# Designing an antibody against an EVE domain-containing protein

The target, an EVE domain-containing protein from Alphaproteobacteria: MTTRYWIGVASRDHVKAAESGGFCQFRHGRTAPIRRLSTGDGVVYYSPRERMGEGAYVRAFTAIGEIRSGTAYHAEQSACFDPWRRDVDYRSANDAPIAPLLGQLSFVRENPNWGLLMRQGFFEITQTDFDAIAKAMGKRPPSPAGGVE

The starting antibody Fv, numbered sequentially along each chain: VH: EVQLQESGPSLVKPSQTLSLTCSVTGDSINPVRQSWIRKFPGNKLEYMGYILKNGKTSYHPSLKSRISITRDTSKNQYYLQLNSVTTEDTATYYCASRSDGVWGAGTTVTVSS VL: DIVLTQSPATLSVTPGDSVSLSCRASQSIDKGLHWYQQKSHESPRLLIKYASKLLSGIPSRFSGSGSGTDFTLSINSVETEDFGMYFCQQDQSYPYTFGGGTKLEIK

All structures and binding changes here are computed predictions, and none was confirmed by measurement.

## Heavy CDR3 and its partner loops

How do heavy R98F and S99I together affect binding? Predicted binding improves, making this variant the reference. Arg98 formed a salt bridge with target Asp89 but sat near target Arg68, a like charge; Phe98 gives up both and only grazes the surface. Ser99 hydrogen-bonded to the backbone of target Tyr90, whereas Ile99 rests against target Glu66, Asp89 and Arg91. The carbon portions of these charged side chains may suit a hydrophobic partner.

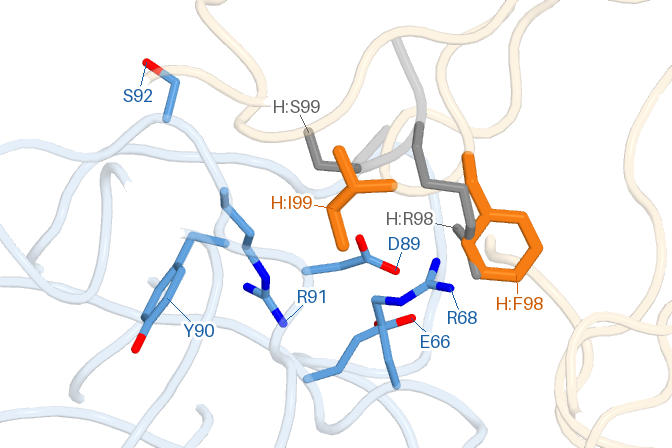
Heavy R98F and S99I near target Glu66, Arg68, Asp89 and Arg91, with old side chains gray, new ones orange and target residues blue. These views use one predicted model apiece and draw its polar contacts as dashes; the text counts only contacts that most of the models share.

True or false: adding heavy I99S with light L55I and Q92G loosens binding? True, the prediction is weaker. Ser99 keeps only target Asp89, Gly92 loses glutamine's hydrogen bond to the backbone of target Gly70, and the antibody shifts. Light position 55 makes no steady contact either way.

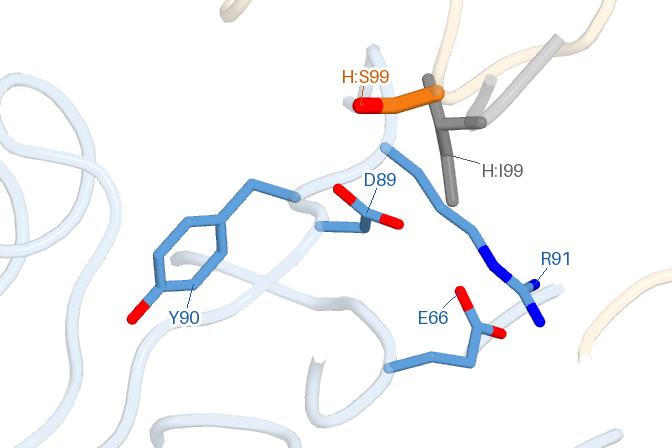
Heavy I99S beside target Glu66, Asp89, Tyr90 and Arg91.

Would heavy V32W with F98V bind more tightly or more loosely than the reference? Much more loosely, in the model. Val32 lay against target Glu19 and Tyr90; Trp32 spreads across target Gly22, Arg68 and Val88 to Tyr90, and hydrogen-bonds to the Glu19 backbone. Yet Val98 has no steady contact, and heavy Ile99 leaves target Glu66. The large ring may displace its neighbours.

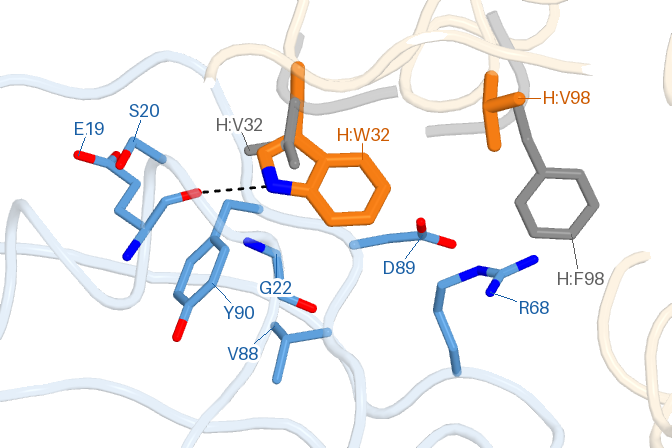
Heavy V32W and F98V near target Glu19, Gly22, Arg68, Asp89 and Tyr90.

What is your verdict on light L55I with Q92I? Predicted binding is far looser, and the antibody cannot be placed reliably. Isoleucine cannot replace Gln92's side-chain hydrogen bond to target Gly70, which may contribute.

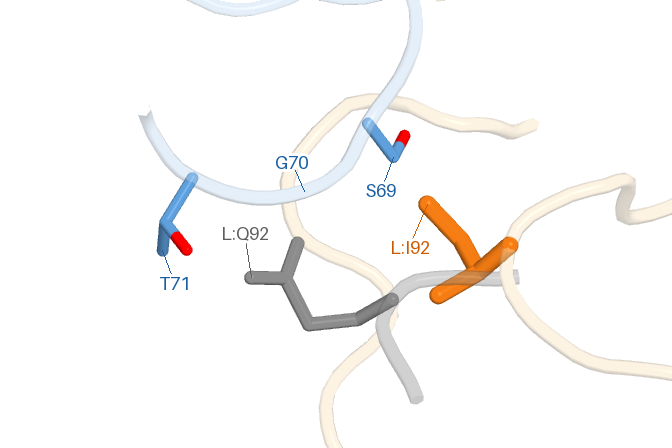
Light Q92I beside target Ser69, Gly70 and Thr71.

What effect do heavy I99N and light G32S have? Computed binding suffers. Asn99 hydrogen-bonds to the backbone of target Tyr90 but surrenders isoleucine's broad contact, while light Ser32 only skims target Thr39 and Ser69. A polar bond seems a poor exchange for that packing.

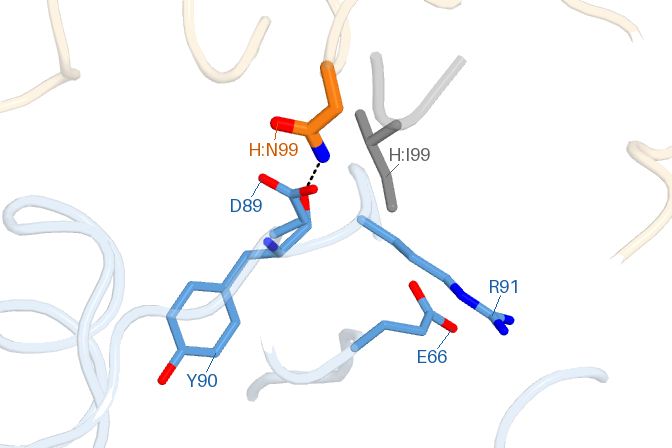
Heavy I99N beside target Glu66, Asp89, Tyr90 and Arg91.

## The CDR1 and CDR2 loops

True or false: heavy L52S with light K49H and L55Y weakens binding? True, and the predicted drop is large, leaving no dependable arrangement. Leu52 had covered target Gly21, and the framework residue Lys49 formed a salt bridge with target Glu66. Serine is short and histidine mostly neutral, so both interactions are probably compromised.

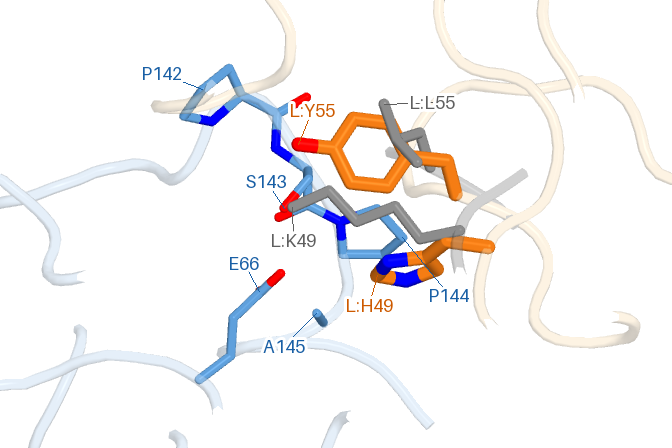
Light K49H and L55Y laid onto the earlier pose, near target Glu66 and Pro142 to Ala145.

Do heavy I29L and V32A tighten or loosen the grip? They tighten it, by prediction, and this variant becomes the reference. In CDR1, Ile29 lay against target Ser92, whereas Leu29 hydrogen-bonds to it through its own backbone. Ala32 touches target Glu19 and Tyr90 more lightly than valine, and heavy Tyr50 gains a hydrogen bond to target Arg68. A smaller residue at 32 may let the loops settle.

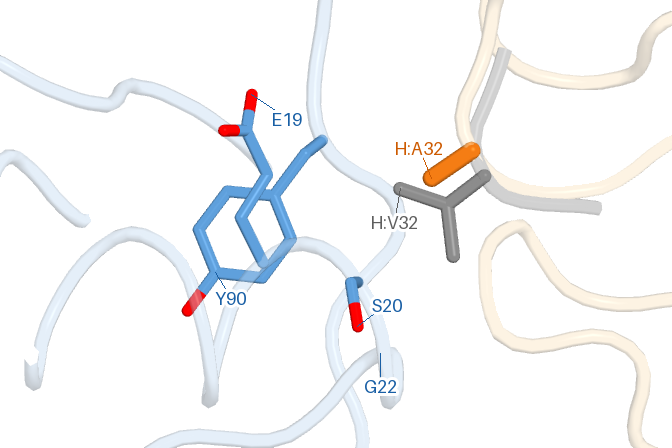
Heavy V32A near target Glu19, Ser20, Gly22 and Tyr90.

Tighter, looser or the same for heavy R33W with light D30Y and Y50H? Far looser, the model says, with no trustworthy placement. Tryptophan cannot keep Arg33's salt bridge to target Asp89. Light Tyr50 had rested on target Thr39, Gly40 and Glu66, while Asp30 only brushed Thr39, so the first two residues seem the likelier losses.

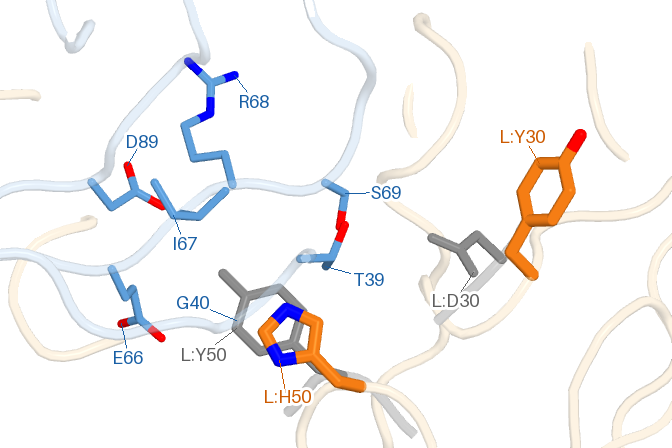
Light D30Y and Y50H laid onto the earlier pose, near target Thr39, Gly40 and Glu66.

How would you describe the effect of heavy L52A with I99G? Predicted binding suffers badly. Leu52 grazed target Ser20 and Gly21, and Ile99 lay across target Glu66, Asp89 and Arg91; neither replacement holds any steady contact. Heavy Lys53 gains a salt bridge to target Glu19, apparently too little compensation.

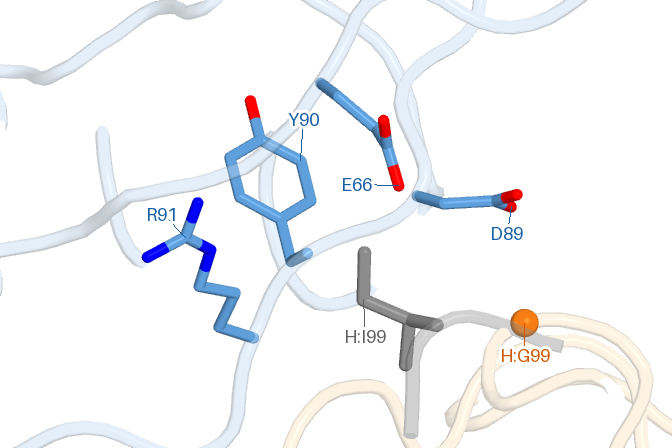
Heavy I99G beside target Glu66, Asp89, Tyr90 and Arg91.

True or false: heavy A32S, K53R and N54L together bind less tightly? True, much less tightly in the prediction. Arg53 trades lysine's contact with target Ser20 for a salt bridge to Glu19 and contact with Arg91 and Ser92. Leu54 still touches Ser20 but loses Asn54's backbone-to-backbone hydrogen bond there, and Ser32 makes only faint contact. Heavy Ile99 also leaves target Glu66 and Arg91, suggesting a disturbed fit.

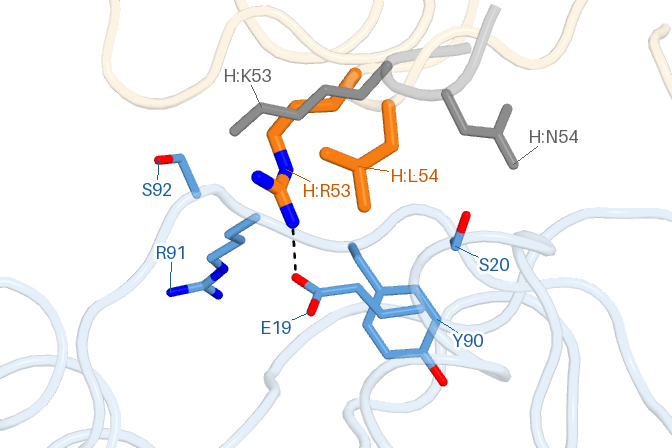
Heavy K53R and N54L near target Glu19, Ser20, Arg91 and Ser92, with the old binder laid onto the new pose.

## In and around the contact surface

Would you expect tighter or looser binding from heavy Q34M and G101A with light L55E? The prediction is tighter, and this variant is the new reference. None of these positions steadily touches the target before or after, so their contacts do not explain the gain. The effect may be indirect: heavy Ala32 and Leu52 now sit against target Tyr90 and Gly21, and heavy Asn30's backbone hydrogen-bonds to target Ser92, although heavy Tyr50 loses its bond to target Arg68.

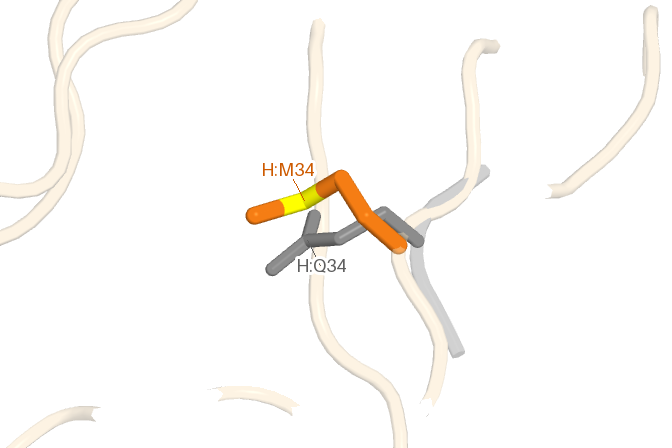
Heavy Q34M, with no target residue close enough to be drawn.

What is the verdict on heavy S28N with L52F? Much looser, as computed, with an uncertain binding position. Ser28 only skimmed target Ser92, while Leu52 fitted against target Gly21. Glycine lets a partner approach the backbone closely, and a rigid ring may fit there less well.

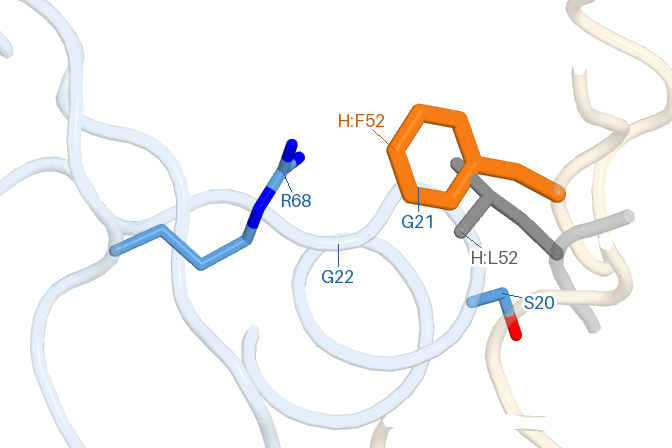
Heavy L52F near target Ser20, Gly21, Gly22 and Arg68.

What do heavy D27E and R33Y with light K49Y do to binding? It is predicted to fall sharply, and no convincing complex emerges. Asp27 only grazed target Arg140. The tyrosines, however, remove the positive charges that paired heavy Arg33 with target Asp89 and light Lys49 with target Glu66, a plausible cause.

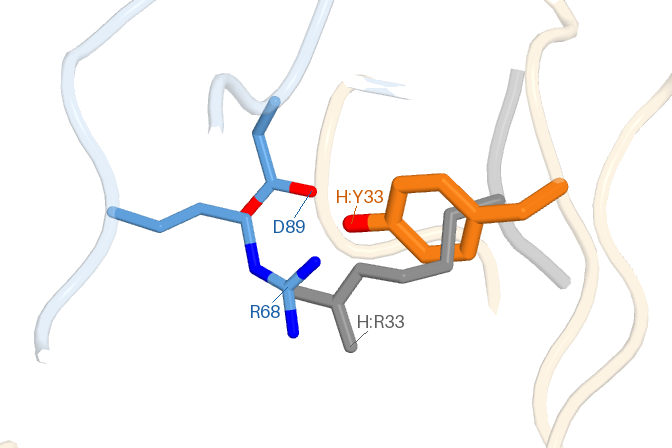
Heavy R33Y laid onto the earlier pose, beside target Arg68 and Asp89.

True or false: heavy Y50L with light Y50R weakens binding? True; predicted binding is far weaker and the placement unreliable. The heavy tyrosine only brushed target Arg68, but the light one lay against target Thr39 and Gly40. Arginine may reproduce that flat contact poorly, and it brings positive charge near Arg68.

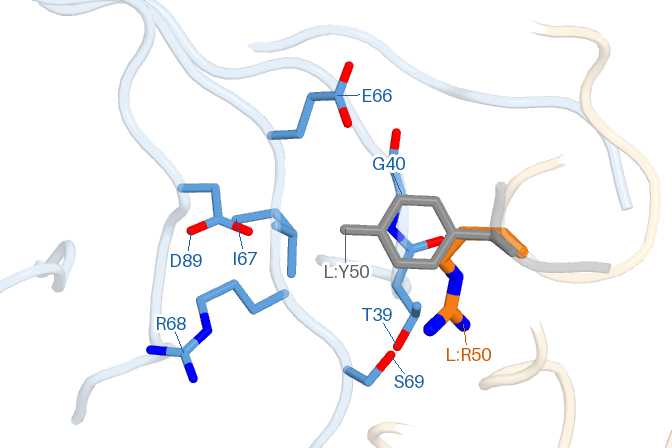
Light Y50R laid onto the earlier pose, near target Thr39, Gly40, Glu66 and Arg68.

Does heavy K53S with light Y50H and K53R bind more tightly or more loosely? Far more loosely, by prediction, without a dependable pose. Heavy Lys53 had paired with target Glu19 and held Ser20, and serine lacks its charge and reach. Light Arg53 keeps the charge that lysine offered target Glu66, but His50 puts a smaller, more polar ring where tyrosine met target Thr39 and Gly40.

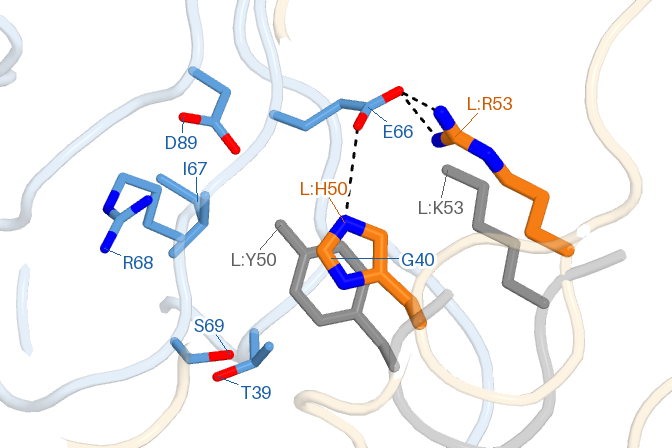
Light Y50H and K53R near target Thr39, Gly40 and Glu66.

## Heavy positions 52 and 99

Tighter, looser or unchanged for heavy L52F with I99V? Much looser in the model. Phe52 meets target Gly22 instead of Gly21, and the shorter Val99 keeps target Asp89 and Arg91 but loses Glu66 and Tyr90. Neighbouring hydrogen bonds also go, from heavy Lys53 to target Ser20 and heavy Asp100 to target Ser92. Shape seems to matter as well as hydrophobicity.

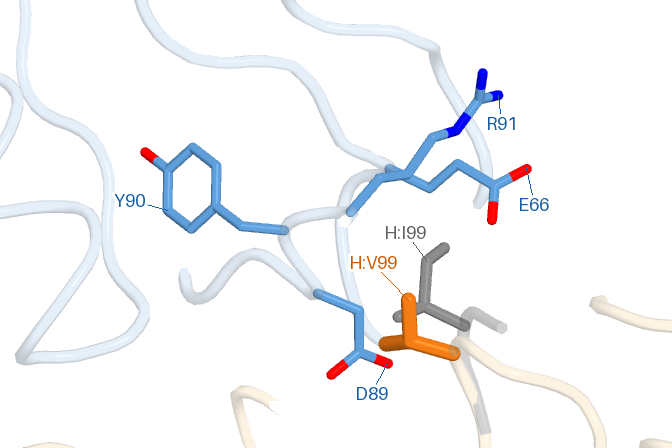
Heavy I99V beside target Glu66, Asp89, Tyr90 and Arg91.

How does binding respond to heavy L52G with I99S? The predicted loss is large, and the antibody finds no reliable position. Glycine removes the side chain that covered target Gly21, and serine is probably too small to span target Glu66 and Asp89 to Arg91.

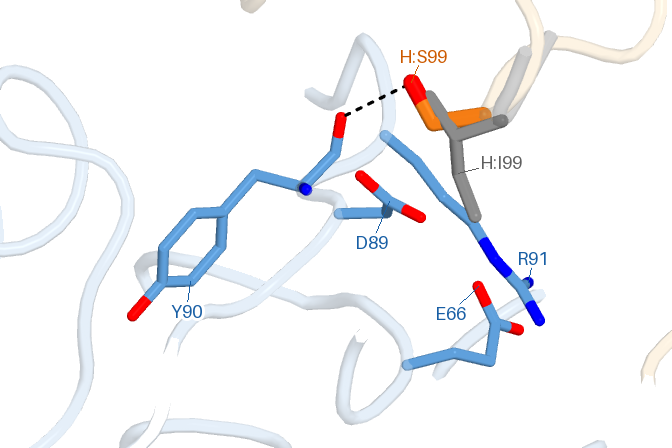
Heavy I99S beside target Glu66, Asp89, Tyr90 and Arg91.

## What the target wants

The best design carries heavy I29L, V32A, Q34M, R98F, S99I and G101A, plus light L55E. It is predicted to bind far better than the start, with a confidently modelled interface.

Its sequence: VH: EVQLQESGPSLVKPSQTLSLTCSVTGDSLNPARMSWIRKFPGNKLEYMGYILKNGKTSYHPSLKSRISITRDTSKNQYYLQLNSVTTEDTATYYCASFIDAVWGAGTTVTVSS VL: DIVLTQSPATLSVTPGDSVSLSCRASQSIDKGLHWYQQKSHESPRLLIKYASKLESGIPSRFSGSGSGTDFTLSINSVETEDFGMYFCQQDQSYPYTFGGGTKLEIK

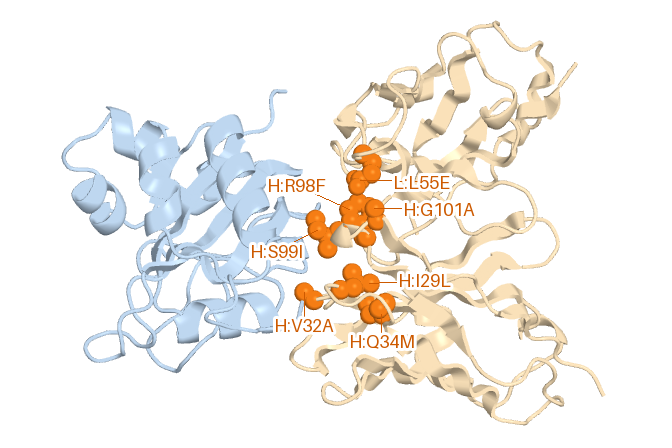
The final complex, with the target pale blue, the binder pale orange and side chains that differ from the start as orange spheres.

Every mutation came with others, so preferences at single positions remain inferences. The predictions favor medium-sized aliphatic side chains at two sites: heavy Ile99 across target Glu66, Asp89, Tyr90 and Arg91, and heavy Leu52 against target Gly21. They also favor a small alanine at heavy 32, beside target Tyr90, and tyrosine at light 50, over target Thr39 and Gly40.

Around this packing, the favored design meets the target's acids with positive charges: heavy Arg33 for Asp89, heavy Lys53 for Glu19, and light Lys49 and Lys53 for Glu66. Hydrogen bonds link heavy Lys53 and Asn54 to target Ser20, heavy Asn30 and Asp100 to target Ser92, and light Asp91, Gln92 and Tyr96 to target Ser69, Gly70 and Arg68, respectively.

The predictions argue against shrinking heavy 52 or 99, putting large rings at heavy 32 or 52, replacing light Tyr50 or Gln92, and removing the positive charges that pair with the target's acids.